# Antibody substitutions against a Burkholderia crAss001_48 related protein

The target was a crAss001_48 related protein from Burkholderia.

Target sequence: MTVANRPDYQQRVIDEREQLAERLVSLERFVASQKFMELHRCDRFLLSAQLGAMKQYEQLLQERIWRFE

Starting antibody Fv, each chain numbered sequentially: VH: EVKLQESGPSLVKPSQTLSLTCSVTGDSVTSNYYSWIRQFPGNRLEYMGFVSLEGRTYYNPSLKSRISITRDTSKNQYYLDLNSVTTEDTAVYYCANGPFTYWGQGTTVTVSS VL: DIELTQSPATLSVTPGNSVSISCRASQSIKRKGRLVHLFWYQQKSHESPRLLIKYASILESGIPSRFSGSGSGTDFTLSINSVETEDLAVYFCQQASNKRVTFGGGTKLEIK

Computed backbone of the complex, before any changes:
């Protein structure tokens, strides 16, 4: 089965996972920055929780993609 | 912070089964895929396989039917069983999360009669 | 399987100089969306590997900016500007274009 014959929804899942990975890179960099440490404690908590949720979502998307093979 | 720690015997006799445990803290073993990777004398790394979020497994074809990866979600652990070992299976064995941002310290296993 | 060949096998450098390590894939590591699934690791003596570079060119958080990665297709490079004594290690490339993950053979960086 070639990638060229992939159903549209499968390509959308792949694109979403790849886009999410880029957003994760940006958020991880920000959470490690001095600017992050200067935020209100509540914002630091919420952004850290957001990072965790995004990582789990990325792993679910990756597992779905593996099922397309 | 995710931490992984390998445990198990350091010496295994040929033809026996090598059994290792990876204990995971700071994350649920069901929230990521978790892998086994080994490093032979001379530094060569070999990816062995993983157990996925849903408990599905993938095994490196080079290990074929000798390998089994399982998990116990109540203990937050996952396991490696490698059957019918030979001296060629002597290596440092690592557990790692996906996508390999956290690795255990590694455990040295020697296969010797 | 995609075989990764690293060169040189050993590299010796004076602190402050720059080095490059090559990783050549036996077949193209094709982009998924916008990302190339090629990674670099550092392994110091008696330690586990440490992720340096994600997706061929993206520096992992907490890694010094003197490390950088580049390349696409079959040819990838890890560069270290102004090498420091703590950079003594073995460096590995790794690909994950599919479930059949493979590693390069490693490049040992020695400090003169």
């Amino acid at each position: 089965m070639t990638v060229a014959n992939r159903p549209d929804y499968q390509q959308r899942v792949i694109d979403e996972r790849e886009q999410l990975a880029e957003r994760l890179v940006s958020l991880e960099r920000f959470v490690a920055s001095q600017k992050f440490m200067e935020l209100h404690r509540c914002d630091r908590f919420l952004l850290s929780a957001q990072l965790g949720a995004m990582k789990q979502y990325e792993q679910l998307l990756q597992e779905r993609i593996w099922r397309f093979e | 912070e995710v931490k992984l720690q390998e445990s198990g015997p350091s010496l295994v006799k040929p033809s026996q089964t090598l059994s290792l445990t990876c204990s995971v803290t700071g994350d649920s073993v069901t929230s990521n895929y978790y892998s086994w990777i080994r490093q032979f004398p001379g530094n060569r790394l070999e990816y062995m396989g993983f157990v996925s979020l849903e408990g599905r497994t993938y095994y490196n074809p080079s290990l074929k039917s000798r390998i089994s990866i399982t998990r116990d979600t109540s203990k937050n652990q996952y396991y490696l069983d490698l059957n019918s070992v030979t001296t060629e299976d002597t290596a440092v064995y690592y557990c790692a999360n996906g996508p390999f941002t956290y690795w255990g310290q590694g455990t040295t296993v020697t296969v010797s009669s | 399987d995609i075989e990764l060949t690293q060169s040189p096998a050993t590299l010796s450098v004076t602190p402050g100089n720059s080095v490059s390590i090559s990783c050549r894939a036996s077949q193209s590591i094709k982009r998924k969306g916008r990302l190339v699934h090629l990674f670099w690791y550092q392994q110091k003596s008696h330690e586990s590997p440490r992720l340096l570079i994600k997706y061929a060119s993206i520096l992992e958080s907490g890694i010094p900016s003197r490390f950088s990665g580049s390349g696409s297709g079959t040819d990838f490079t890890l560069s270290i500007n102004s090498v420091e004594t703590e950079d003594l290690a073995v460096y590995f490339c790794q690909q994950a274009s599919n479930k059949r993950v493979t590693f390069g053979g490693g490049t040992k960086l020695e400090i003169k």

All structures and binding effects here are computed estimates that only experiments could confirm.

## Heavy and light loops along the target helices

Variant 1, heavy S52W with light H37Y, was predicted to perform worse than its parent, the starting design. Heavy Ser52 had hydrogen-bonded to target Glu63, and light His37 to target Glu18. The variant could not be placed reliably, perhaps because a larger ring crowded one of these polar contacts.

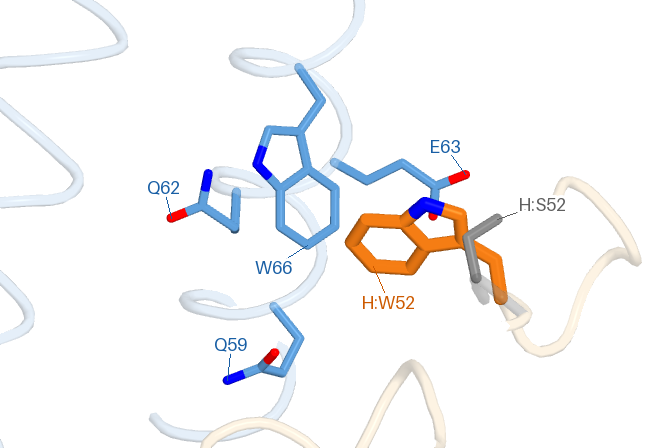
Heavy S52W laid onto the parent's pose near target Glu63 and Trp66, with the old side chain gray, the new one orange and target residues blue. Each close-up shows one of several predicted models, with close polar atoms joined by dashes; the text counts only contacts that most of the models share.

In variant 2, heavy Y33N with light I58F was computed to be unfavorable for binding. Heavy Tyr33 had rested against target Gln59 and Trp66, and light Ile58 against target Val25. One substitution removed an aromatic face and the other added bulk, but with no clear binding geometry, neither could be singled out.

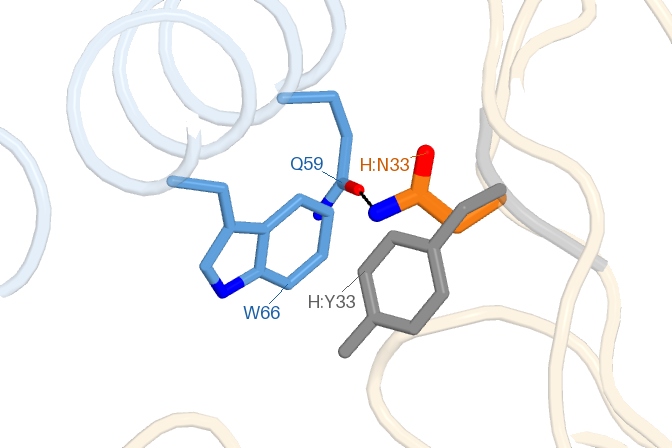
Heavy Y33N with target Gln59 and Trp66.

Versus the parent, variant 3, heavy S52K with light R34Y, was predicted to be a much weaker binder. Tyrosine could not reproduce the salt bridge from light Arg34 to target Glu22. Lysine offered a complementary charge to target Glu63 but may have been too long for the serine's place. The pose was uncertain.

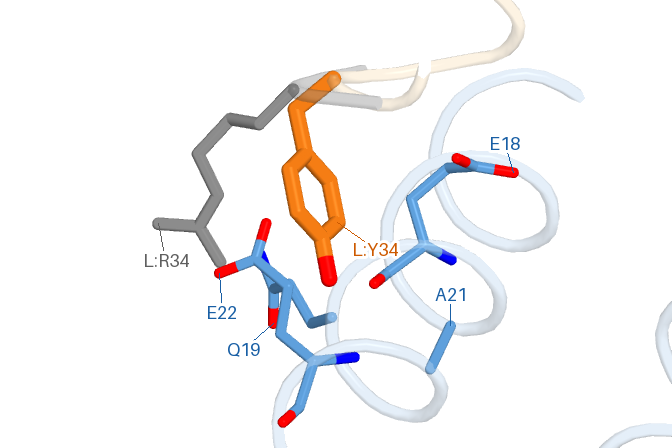
Light R34Y laid onto the parent's pose near target Glu18 and Glu22.

Variant 4 combined heavy N32G and L53D with light Y55S and I58L, and performed far worse in the predictions, with no dependable pose. In the parent, heavy Asn32 touched target Gln59, while heavy Leu53 covered target Gln59 and Leu60 and bonded to Glu63 through its backbone. Light Tyr55 hydrogen-bonded to target Arg17 and lay against Ala21. Lost contact surface, or an aspartate repelled by target Glu63, could have been responsible.

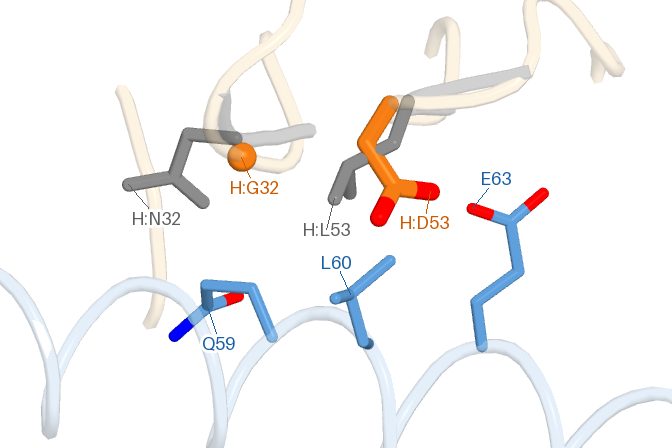
Heavy L53D and N32G laid onto the parent's pose near target Gln59, Leu60 and Glu63.

Light R34K with L35I, variant 5, was computed to be strongly unfavorable for binding. Light Arg34 had paired with target Glu22, and light Leu35 had leaned on target Ala21 and Glu22. Both substitutions preserved the general chemistry, yet no convincing complex emerged, and the old contacts did not explain so large a loss.

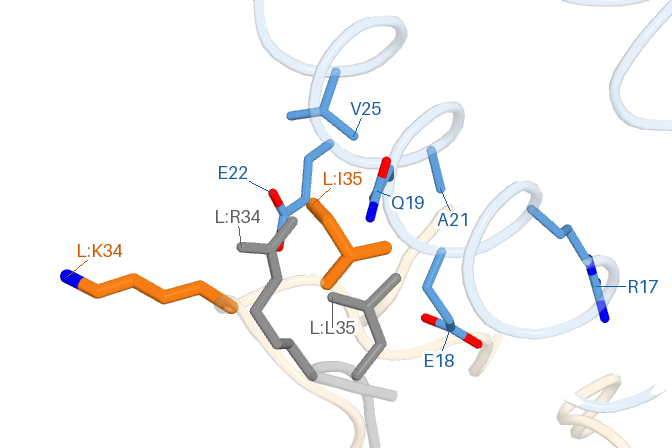
Light L35I and R34K with target Ala21, Glu22 and Val25.

Variant 6, heavy Y33P with G98Y, was expected to bind far more weakly than the parent. Proline removed the ring that had met target Gln59 and Trp66, and tyrosine added bulk where heavy Gly98 had only grazed Gln59. Either might also have distorted its loop, and the binding mode was unresolved.

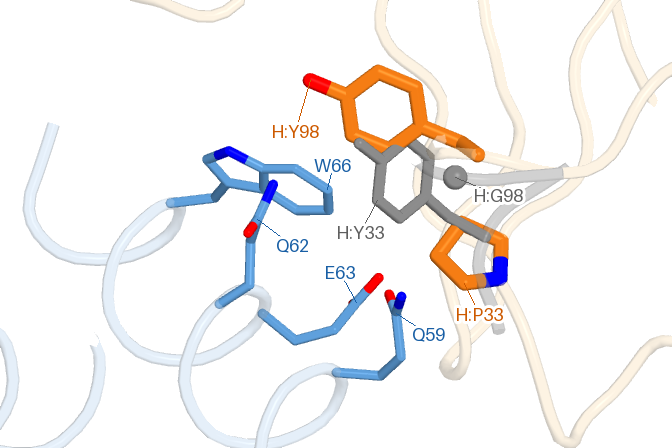
Heavy Y33P and G98Y with target Gln59, Gln62, Glu63 and Trp66.

Against the target, variant 7, heavy F50R with light Y55F, was modelled as performing far worse. It exchanged the heavy Phe50 ring beside target Trp66 for a flexible, charged side chain, and removed the light Tyr55 hydroxyl that could bond to target Arg17. Without a trustworthy pose, the cause stayed open.

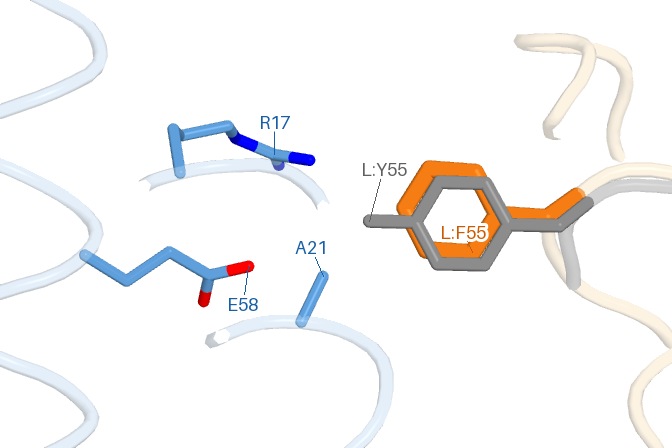
Light Y55F laid onto the parent's pose near target Arg17 and Ala21.

In variant 8, heavy E54L and Y58Q with light R34K and L35I were predicted to be strongly favorable, and this became the parent. Heavy Leu54 kept the backbone hydrogen bond and close contact with target Glu63, while removing a negative charge beside it. Heavy Gln58 brushed target Trp66, where tyrosine had made no steady contact. Light Lys34 lost the salt bridge to target Glu22, whereas light Ile35 reached Val25 as well as Ala21 and Glu22.

Elsewhere, heavy Asn32 now hydrogen-bonded to target Gln59, heavy Ser52 and Arg56 met Trp66, and Arg56 was no longer close to the like-charged target Arg67. Light His37 lost its bond to target Glu18. Since the light pair alone had fared badly in variant 5, the heavy pair made the difference, plausibly by relieving repulsion from Glu63, although its two substitutions were never separated.

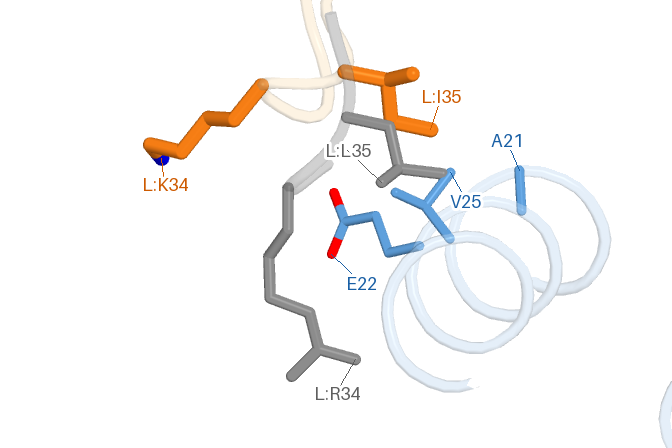
Light L35I and R34K with target Ala21, Glu22 and Val25, the old binder laid onto the new pose.

## Light CDR-L2 and the CDR3 loops

Variant 9, light S57D with K99Y, was predicted to be the stronger binder and was carried forward. Light Asp57 turned a hydrogen bond with target Arg29 into a salt bridge. Light Lys99 had no steady contact in the current parent, whereas tyrosine lay against target Gln62 and Trp66. Either gain could have outweighed the salt bridge lost between light Lys32 and target Glu18.

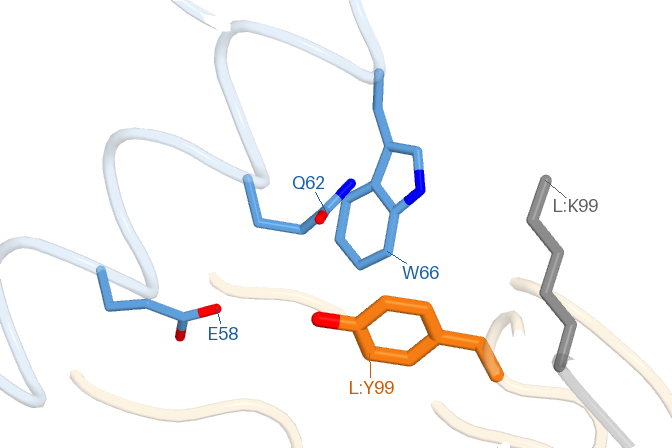
Light K99Y with target Glu58, Gln62 and Trp66.

Variant 10, light Y55V with I58E, performed far worse than the parent in the predictions and could not be positioned with confidence. By this stage light Tyr55 sat against target Val25, and light Ile58 against target Glu28 and Arg29. Valine offered less surface, and glutamate may have been repelled by Glu28 despite the neighboring arginine.

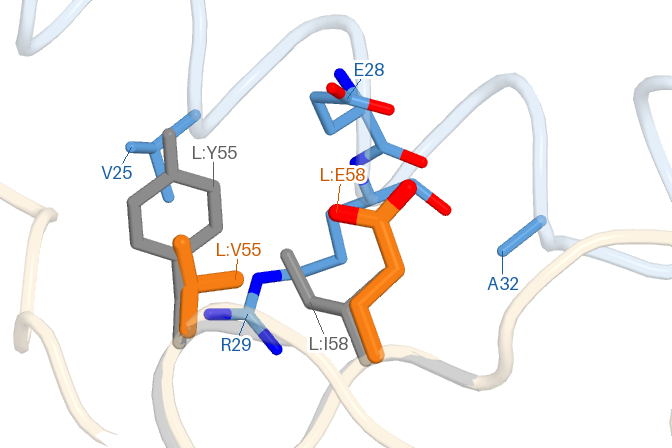
Light I58E and Y55V laid onto the parent's pose near target Val25, Glu28 and Arg29.

Heavy F100L with light S97L, variant 11, was computed to be favorable for binding and became the parent. Neither position touched the target steadily before or after, so contacts did not explain the gain. An indirect effect on the CDR3 loops was possible.

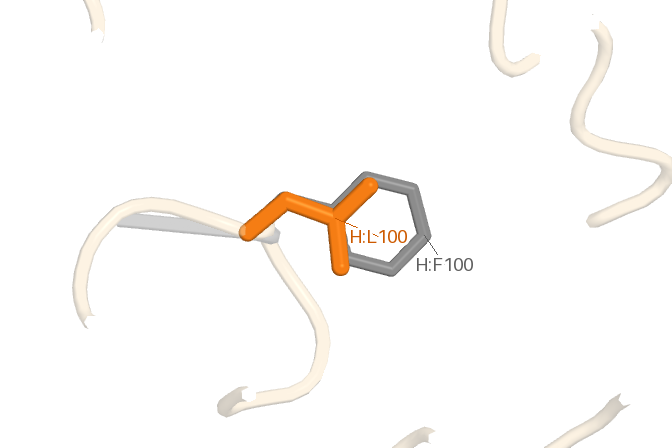
Heavy F100L, with no target residue close enough to draw.

## CDR-L1, CDR-H1 and the interface rim

Versus the parent, variant 12, light I29V with K32T, was predicted to be an equally good binder and was not kept. Light position 29 stayed clear of the target, and light Thr32 only skimmed target Glu18, as lysine had. The charge there appeared dispensable.

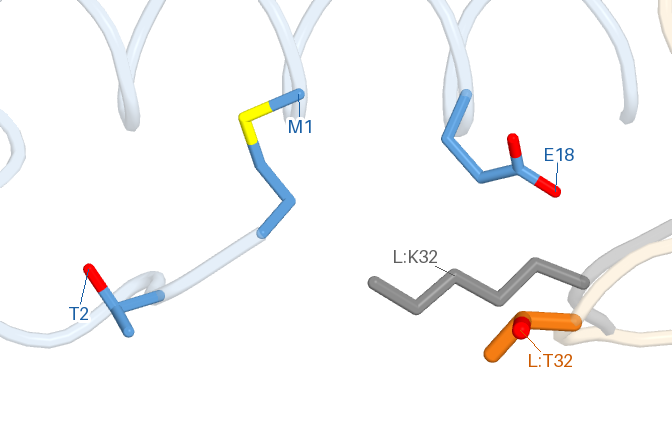
Light K32T with target Met1, Thr2 and Glu18.

Variant 13, heavy S31N with light K32T, was modelled on par with the parent, which stayed. Heavy position 31 bonded to target Gln56 through its backbone, which asparagine did as well as serine. Light Thr32 remained marginal, and heavy Leu53 lost contact with target Leu60 at no evident net cost.

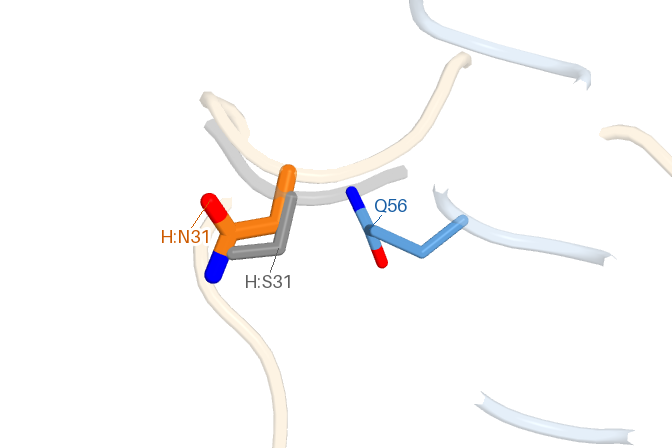
Heavy S31N with target Gln56.

Light L38M with E60N, variant 14, was computed to be neutral for binding and was set aside. Neither position had a lasting target contact in either design. Light Lys32 settled closer against target Glu18 without apparent benefit.

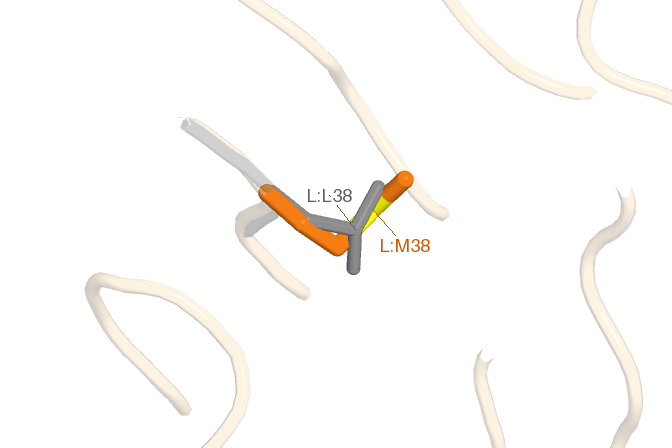
Light L38M, with no target residue close enough to draw.

Variant 15, light K30Q with K32T, was expected to bind about as well as the parent, which was retained. Light position 30 remained out of contact, and the faint touch at light position 32 moved from target Glu18 to Glu22. Neither lysine seemed to contribute much.

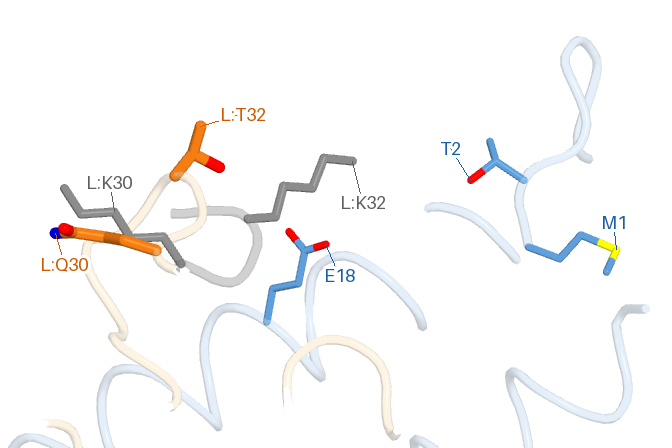
Light K32T and K30Q with target Met1, Thr2 and Glu18.

## CDR-H2 and the light-chain contacts

Against the target, variant 16, heavy F50S with light I58V, was predicted to perform far worse. Heavy Ser50 lost the phenylalanine's contact with target Trp66, whereas light Val58 still met target Glu28 and Arg29. Heavy Arg56 also lost its salt bridge to target Glu69, and light Lys54 came near the like-charged target Lys55. New contacts from heavy Tyr33 to target Trp66 and light Tyr55 to target Glu28 did not compensate. The missing ring was a plausible cause, though it was not tested alone.

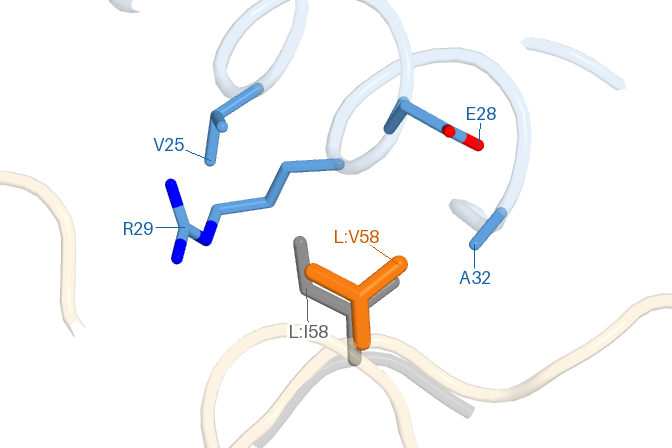
Light I58V with target Val25, Glu28 and Arg29.

In variant 17, heavy S52P with light R31E, Y55I and D57T was computed to be strongly unfavorable. Heavy Pro52 touched target Glu63 and Trp66 but lacked serine's hydrogen bond to Glu63. The backbones of heavy Leu53 and Gly55 gained bonds to that glutamate, yet Leu53 left target Gln59 and Leu60, and heavy Leu54 no longer nestled against Glu63. Light Glu31 traded a like-charge neighbor, target Arg17, for another, Glu18. Light Ile55 still met target Val25, while light Thr57 reduced the salt bridge with target Arg29 to a hydrogen bond. Several of these losses probably added up.

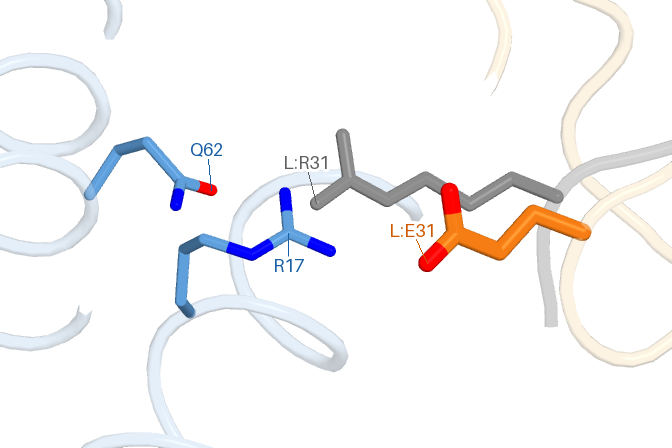
Light R31E with target Arg17 and Gln62.

## What the predictions favor at this interface

Variant 11 was the best design overall, with a confidently modelled interface and far better predicted binding than the start. It carried heavy E54L, Y58Q and F100L, and light R34K, L35I, S57D, S97L and K99Y.

Final sequence: VH: EVKLQESGPSLVKPSQTLSLTCSVTGDSVTSNYYSWIRQFPGNRLEYMGFVSLLGRTQYNPSLKSRISITRDTSKNQYYLDLNSVTTEDTAVYYCANGPLTYWGQGTTVTVSS VL: DIELTQSPATLSVTPGNSVSISCRASQSIKRKGKIVHLFWYQQKSHESPRLLIKYADILESGIPSRFSGSGSGTDFTLSINSVETEDLAVYFCQQALNYRVTFGGGTKLEIK

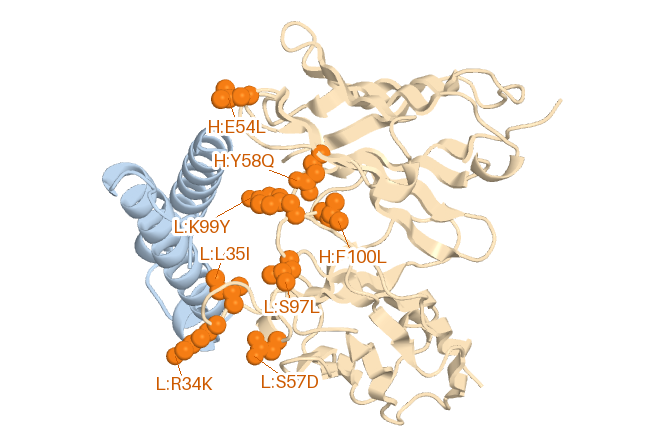
The final complex, with the target pale blue, the binder pale orange and side chains that differ from the start as orange spheres.

Because substitutions always came in groups, preferences at single positions remained inferences. Around target Trp66, the predictions favored aromatic side chains at heavy 50 and light 99, with heavy Arg56 alongside and paired with target Glu69. Target Glu63 suited a small hydrogen-bond donor at heavy 52 and an uncharged leucine at heavy 54. Heavy Leu53 covered target Gln59 and Leu60, and heavy Asn32 bonded to Gln59.

On the other helix, the favored design placed hydrophobic surface from light Ile35, Tyr55 and Ile58 across the stretch from target Ala21 to Arg29. Complementary charges flanked it, with light Lys54 at target Glu28 and light Asp57 at target Arg29. Light positions 29, 30, 32, 38 and 60 and heavy 31 tolerated the substitutions tried.

Every variant that replaced heavy Tyr33, Phe50 or Ser52, or light Tyr55 or Ile58, fared worse. The predictions favored keeping those residues and avoiding acidic side chains beside target Glu63 or Glu28.